A phenylalanine on a target helix is the landmark of this site. Around it lie a second helix that carries an aspartate, and a loop next to a strand. The target is a BLUF domain-containing protein from an unclassified Sphingomonas, and the binder is a nanobody. Every structure and every outcome here is computed; no laboratory measurement of binding supports any of them.

Target sequence: MIRSIFYVSVSTLVLPVEESRVHDIVDWSRRWNADVGVTGALMFTEKHFAQVIEGPLPAIAELMGKIRRDPRHTRIDVILDRSIRHRQFAGWTMAYSGPEDFIEAQLAPLAPDRPAADRAAAAHALIAVMQDLSGLGTV

Starting design: EVQLVESGGGLVQPGGSLRLSCAASGGTFSKLVLGWFRQAPGKEREFVAAISVRSEVIAYADSVKGRFTISADNSKNTAYLQMNSLKPEDTAVYYCAKIGLYRRDDWGQGTLVTVSS

Both chains are numbered sequentially. The landmark is the target's Phe102, the aspartate is its Asp132, and the loop runs from Ala95 to Pro99. In the starting design, the binder's Ala50 and Ala59 (CDR2) and Phe47 (framework) pack against Phe102. Arg54 (CDR2) forms a salt bridge with Asp132. Leu101 and Tyr102 (CDR3) reach the loop, where the backbone of Tyr102 bonds with that of Ser97. This design is the first incumbent.

### Val57 to Leu, Ile99 to Leu, Tyr102 to Gly

What happens when CDR2 gains a longer aliphatic side chain at 57, while CDR3 swaps one aliphatic for another at 99 and loses an aromatic at 102? The trio is predicted to be strongly beneficial, and it becomes the incumbent. Val57 touches the target's Ala125 and Val129; Leu57 keeps both and adds Phe102 and Gln106. Residue 99 narrows its contacts to Phe102, and Gly102 keeps the backbone bond to Ser97 without the tyrosine's packing on Gly98 and Pro99. The longer side chain at 57 may help, but the three replacements are not separated.

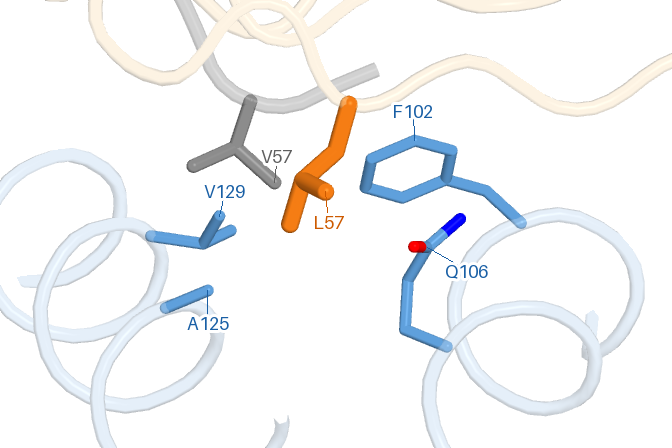
Val57 to Leu, with the old side chain in gray, the new one in orange and the target's Phe102, Gln106, Ala125 and Val129 in blue. Throughout, dashed lines are the polar contacts of just the one model drawn; the description keeps to bonds found in a majority of the models.

### Gly100 to Arg

Can CDR3 accept a long, positively charged side chain at 100? The replacement is predicted to be deleterious, so the incumbent stays. Gly100 lies lightly against the target's Ala95, Tyr96, Ser97 and Leu133, whereas Arg100 holds no lasting contact. A likely reason is size: the large side chain does not fit where glycine did.

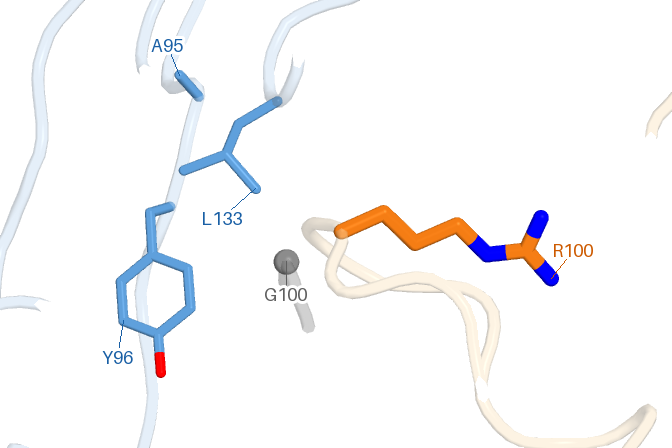
Gly100 to Arg, beside the target's Ala95, Tyr96 and Leu133.

### Leu57 to Met

Is methionine, also hydrophobic but unbranched, a fair substitute for leucine at 57 in CDR2? It is expected to hurt badly, and the incumbent is kept. Met57 still packs on the target's Gln106, Ala125 and Val129 and adds Leu126, but it gives up Phe102. Leu101 also exchanges Met94 for Ser134. Losing the aromatic contact is a plausible cause.

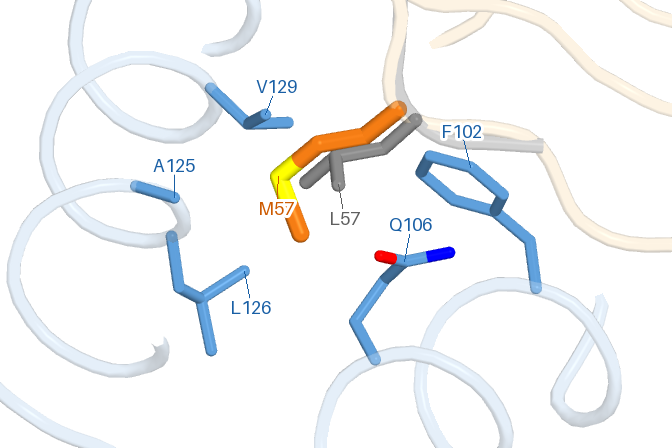
Leu57 to Met, near the target's Phe102, Gln106, Ala125, Leu126 and Val129.

### Leu57 to Ser, Gly100 to Ser, Leu101 to Val

What if CDR2 takes a small polar residue at 57 while CDR3 takes serine at 100 and a shorter aliphatic at 101? Together these are predicted to destabilize the complex severely, and none is carried forward. In the incumbent, Leu57 packs on Phe102 and its neighbors, and Leu101 packs on Met94. The model settles on no reliable arrangement for the new design, so its contacts cannot be read. Less hydrophobic surface is a reasonable suspect, though the share of each replacement is unknown.

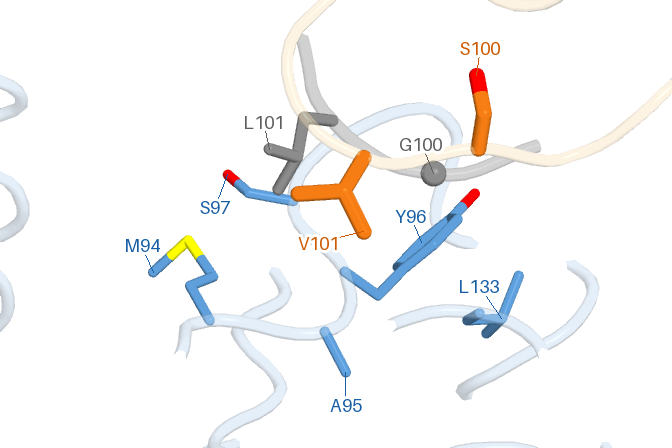
Leu101 to Val and Gly100 to Ser, around the target's Met94, Ala95, Tyr96, Ser97 and Leu133.

### Leu57 to Tyr

Could an aromatic ring at 57 pair with the target's own aromatic? Tyrosine is predicted to be strongly deleterious here, and the incumbent remains. Leu57 packs on Phe102, Gln106, Ala125 and Val129; with Tyr57 the modelled placement is too uncertain to say what replaces those contacts. The larger, partly polar side chain may simply suit the spot poorly.

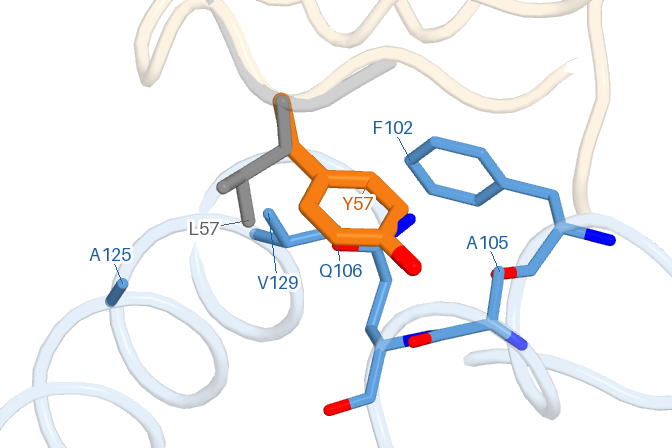
Leu57 to Tyr, with the new design laid onto the earlier pose, near the target's Phe102, Ala105, Gln106, Ala125 and Val129.

### Ser30 to Leu, Ala59 to Leu, Leu101 to Tyr

Does more bulk in all three loops, at 30 in CDR1, 59 in CDR2 and 101 in CDR3, improve the fit? The combination is predicted to be strongly deleterious and is dropped. Contacts are not lacking: Leu59 adds Gln106 and Val129 to Phe102, and Tyr101 hydrogen-bonds to the target's His23 while still packing on Met94. Leu30, however, finds nothing stable, the binder shifts, and Val33 trades Phe102 for Asp132. The added bulk may force that shift, but no single replacement can be blamed.

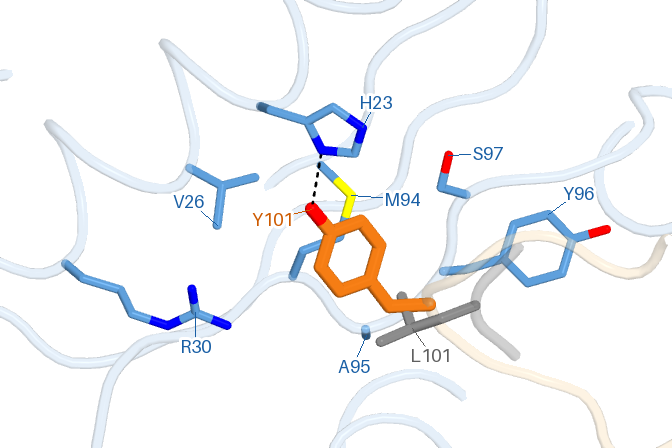
Leu101 to Tyr, near the target's His23, Val26, Arg30, Met94, Ala95, Tyr96 and Ser97.

### Ala50 to Val

How much room is there at 50, in CDR2? Valine is expected to hurt, and the incumbent stands. Both Ala50 and Val50 pack on the target's Phe102. Around them, Phe47 gains Pro99 and Leu101 gains Thr93, while Leu99 loses Phe102. The contacts do not clearly account for the result; slight crowding by the larger side chain is one possibility.

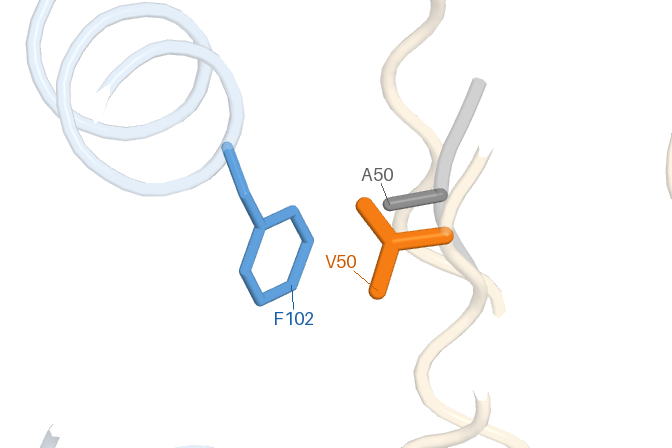
Ala50 to Val, against the target's Phe102.

### Leu57 to Gln

Would a polar side chain of some length serve at 57? Glutamine is predicted to destabilize the complex severely, so leucine remains. Gln57 keeps the target's Gln106 and Val129 but loses Phe102 and Ala125. A polar amide is probably a weak replacement for leucine beside such hydrophobic residues.

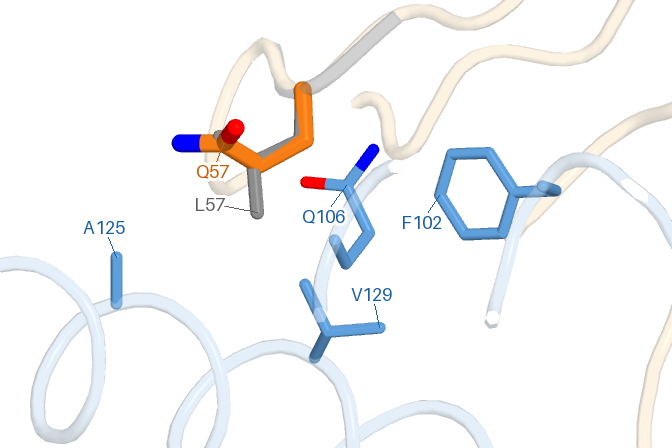
Leu57 to Gln, near the target's Phe102, Gln106, Ala125 and Val129.

### Val33 to Asp

What does a negative charge do at 33, in CDR1? The prediction is strongly deleterious, and the incumbent is unchanged. Val33 packs on the target's Phe102 and Leu133. With Asp33 the binder adopts a different pose, in which that residue only grazes Tyr96 and Gly137. A charged side chain is likely a poor match for the hydrophobic pair valine covers.

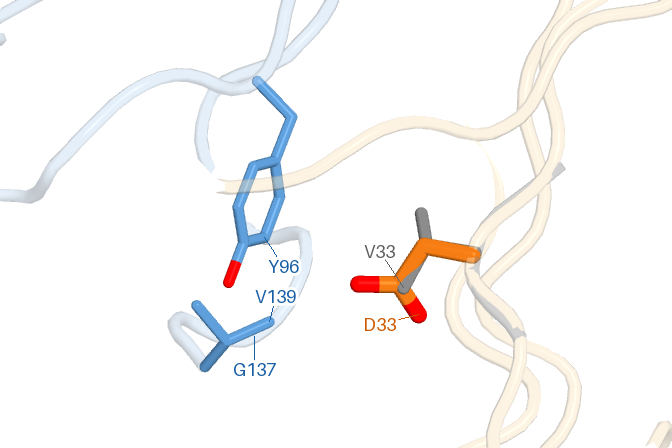
Val33 to Asp, with the old binder laid onto the new pose, near the target's Tyr96, Gly137 and Val139.

### Ser55 to Leu

Can a small polar residue at 55, in CDR2, give way to a hydrophobic one? This replacement is predicted to be beneficial, and the design with Leu55 becomes the incumbent. Ser55 only brushes the target's Val129, while Leu55 packs on both Ala128 and Val129. The larger hydrophobic side chain plausibly covers helix surface that serine leaves open.

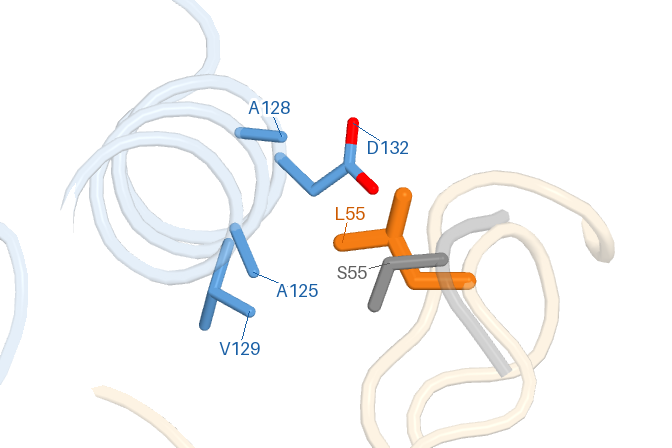
Ser55 to Leu, beside the target's Ala125, Ala128, Val129 and Asp132.

### Leu57 to Val

With Leu55 in place, can position 57 return to the shorter valine? It is predicted to be strongly deleterious, and Leu57 stays. In this incumbent Leu57 packs on the target's Phe102; Val57 packs on Gln106 instead. Elsewhere, Phe37 loses Pro99, Leu101 loses Tyr96, and Gly102 loses its backbone bond with Ser97. Valine may be too short to hold the aromatic contact.

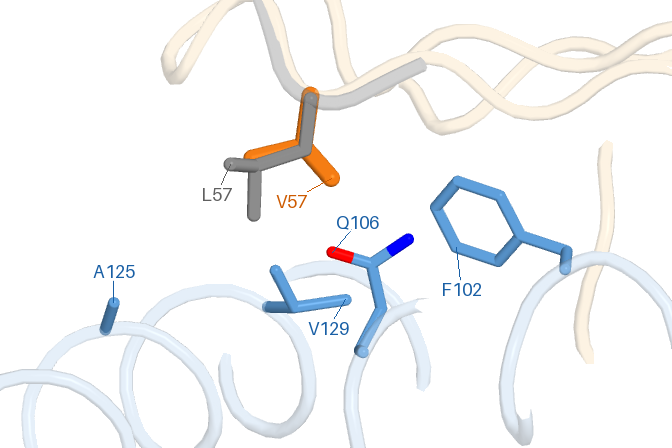
Leu57 to Val, near the target's Phe102, Gln106, Ala125 and Val129.

### Lys31 to His, Arg54 to Leu, Gly102 to Ser

What becomes of the interface when CDR1 takes histidine at 31, CDR2 trades arginine for leucine at 54, and CDR3 takes serine at 102? The set is expected to hurt greatly, and the incumbent keeps its own residues. There, Arg54 forms a salt bridge with the target's Asp132 and its side chain hydrogen-bonds to the backbone of Ala128, while Gly102 shares a backbone bond with Ser97. The new design has no dependable modelled pose. Removing arginine's charge is a natural suspect, but this design does not isolate it.

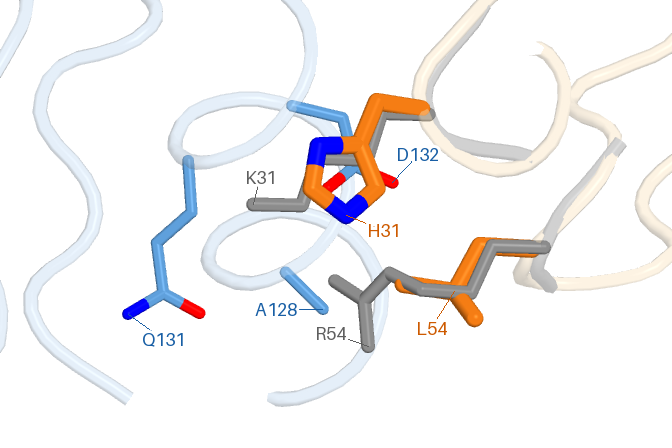
Arg54 to Leu and Lys31 to His, with the new design laid onto the earlier pose, near the target's Ala128, Gln131 and Asp132.

### Leu57 to Phe, Leu99 to Tyr, Gly100 to Gln

Do aromatics at 57 in CDR2 and 99 in CDR3, with glutamine at 100, make better use of the site? They are predicted to be deleterious, and none is kept. Phe57 holds the target's Phe102 and adds Gln106, Ala125 and Val129; Tyr99 adds Tyr96 and a hydrogen bond to Asp101. Against that, Gln100 lacks the backbone bond glycine makes with Ser97, and Phe37 loses Pro99. The lost contacts may outweigh the gains, but the replacements cannot be told apart.

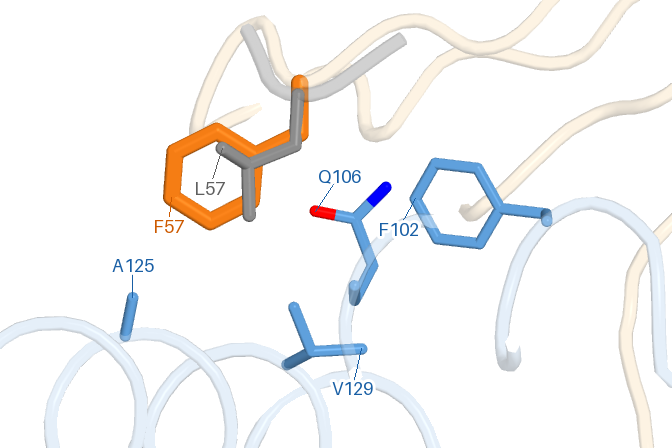
Leu57 to Phe, near the target's Phe102, Gln106, Ala125 and Val129.

### Leu57 to Tyr, with Leu55 present

Does tyrosine at 57 fare differently beside Leu55? It is again predicted to destabilize the complex severely, and the incumbent holds. This time the contacts can be read: Tyr57 packs on the target's Gln106, not Phe102. The backbone bonds from Gly100 and Gly102 to Ser97 disappear, as does Leu101's packing on Tyr96. The bulkier, more polar side chain seems a poor stand-in for leucine.

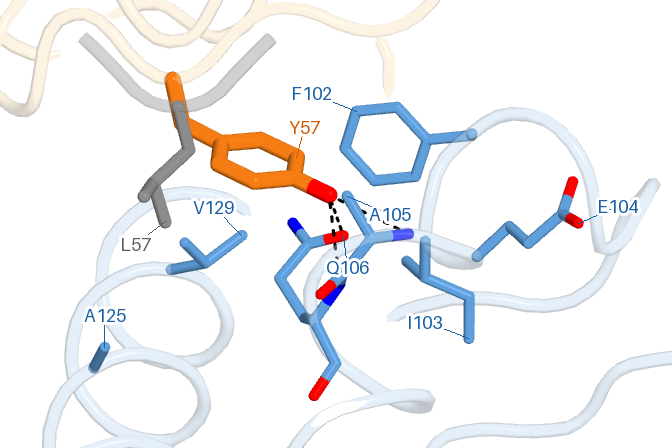
Leu57 to Tyr, near the target's Phe102, Ile103, Glu104, Ala105, Gln106, Ala125 and Val129.

### Arg54 to Ile

What does position 54, in CDR2, contribute when it alone changes? Isoleucine is predicted to be strongly deleterious, so Arg54 remains. The incumbent's arginine has its salt bridge with the target's Asp132 and its bond to the backbone of Ala128; the pose with Ile54 is too uncertain to interpret. An uncharged side chain cannot form that salt bridge, which probably matters.

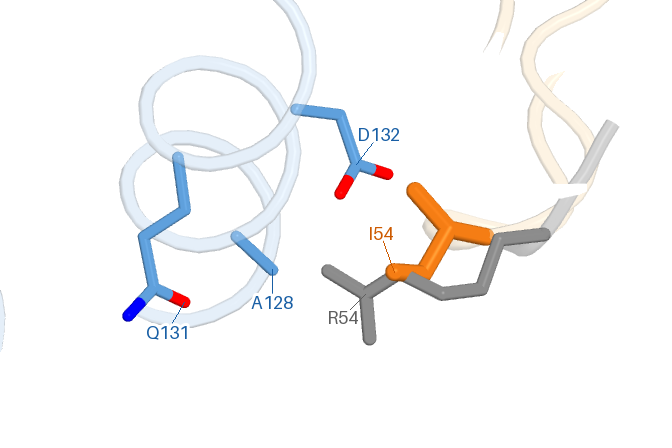
Arg54 to Ile, with the new design laid onto the earlier pose, near the target's Ala128, Gln131 and Asp132.

### Ala59 to Phe, Gly100 to Ser, Leu101 to Ile

Can CDR2 carry a large aromatic at 59 while CDR3 takes serine at 100 and a branched isomer of leucine at 101? The combination is expected to hurt greatly and is not adopted. Phe59 adds the target's Gln106 to Phe102, Ser100 keeps a backbone bond to Ser97, and Ile101 reaches Met43 and Leu133. Yet the binder shifts, and both Val33 and Leu57 lose Phe102. Bulk at 59 may contribute, though the cause is not isolated.

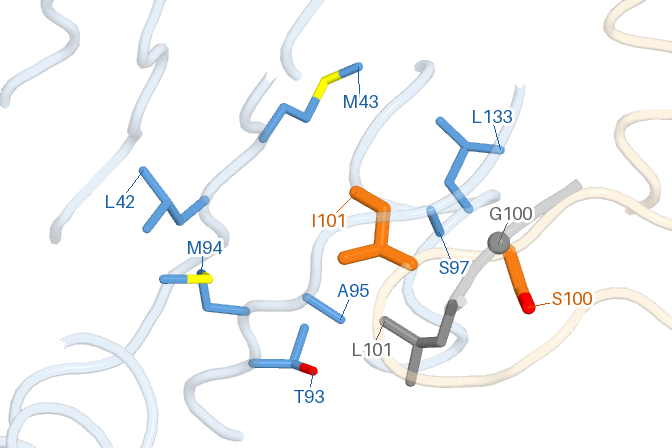
Leu101 to Ile and Gly100 to Ser, with the old binder laid onto the new pose, near the target's Leu42, Met43, Thr93, Met94, Ala95, Ser97 and Leu133.

### Ser52 to His

What does a larger, ring-bearing polar residue do at 52, in CDR2? Histidine is predicted to stabilize the complex, and this design becomes the incumbent. Ser52 barely meets the target's Phe102 and Asp132; His52 packs on both and on Val129, and hydrogen-bonds to Asp132. Arg54 loses its bond to the backbone of Ala128, and Leu99 loses Phe102. Histidine's size and polarity plausibly let it serve the aromatic and the acid together.

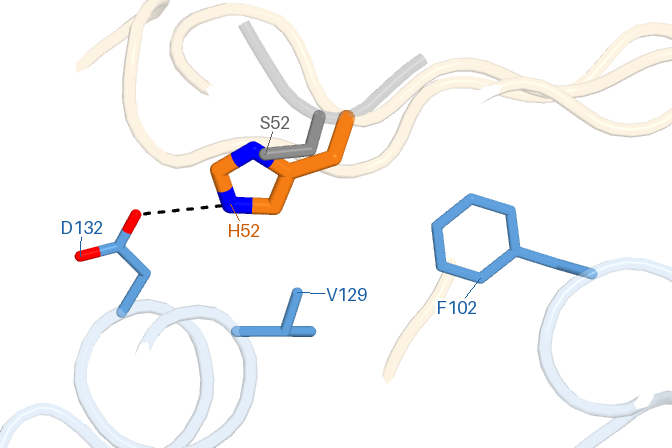
Ser52 to His, near the target's Phe102, Val129 and Asp132.

The overall best is this last incumbent, predicted to be far better than the start. It carries Leu57, Leu99, Gly102, Leu55 and His52.

Final design: EVQLVESGGGLVQPGGSLRLSCAASGGTFSKLVLGWFRQAPGKEREFVAAIHVRLELIAYADSVKGRFTISADNSKNTAYLQMNSLKPEDTAVYYCAKLGLGRRDDWGQGTLVTVSS

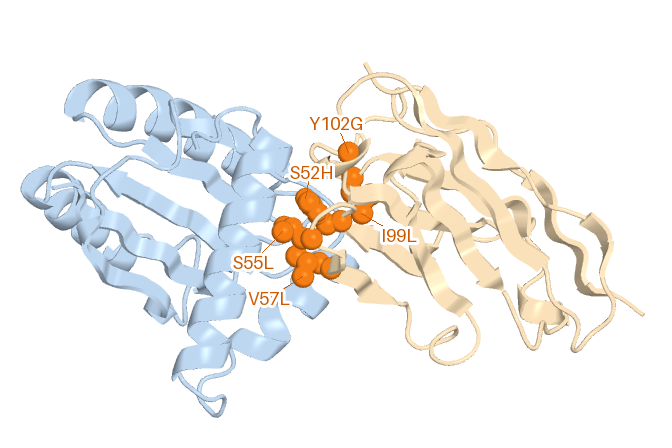
The whole final complex, with the target in pale blue, the binder in pale orange and the side chains that differ from the start as orange spheres.

### What this target wants from a binder

The predictions favor a hydrophobic CDR2 centered on the target's Phe102, with a positive charge facing Asp132. Position 57 calls for leucine. Methionine, glutamine, valine and tyrosine all lose Phe102 where their contacts can be read, and each is predicted to be much worse. Phenylalanine keeps that contact but was tried only alongside other changes, so it remains unsettled.

Next to it, position 55 favors a hydrophobic side chain against Ala128 and Val129, and position 52 favors histidine, which meets both Phe102 and Asp132. Position 54 should keep its arginine: isoleucine alone is predicted to hurt greatly. Position 50 favors small alanine. Alanine also looks prudent at 59, though larger residues there came only in combinations.

In CDR1, position 33 favors valine over aspartate. In CDR3, glycine at 100 is preferred to arginine, while serine and glutamine there were never tested alone. Leucine at 101 packs on Met94 and Tyr96 and seems worth keeping, but its alternatives also came with other changes. The benefits of Leu99 and Gly102 are likewise unseparated.

What to avoid, then, is acid at 33, loss of charge at 54, and any replacement at 57 that gives up Phe102. Extra contacts alone are no guarantee: several designs gain them and are still predicted to be worse.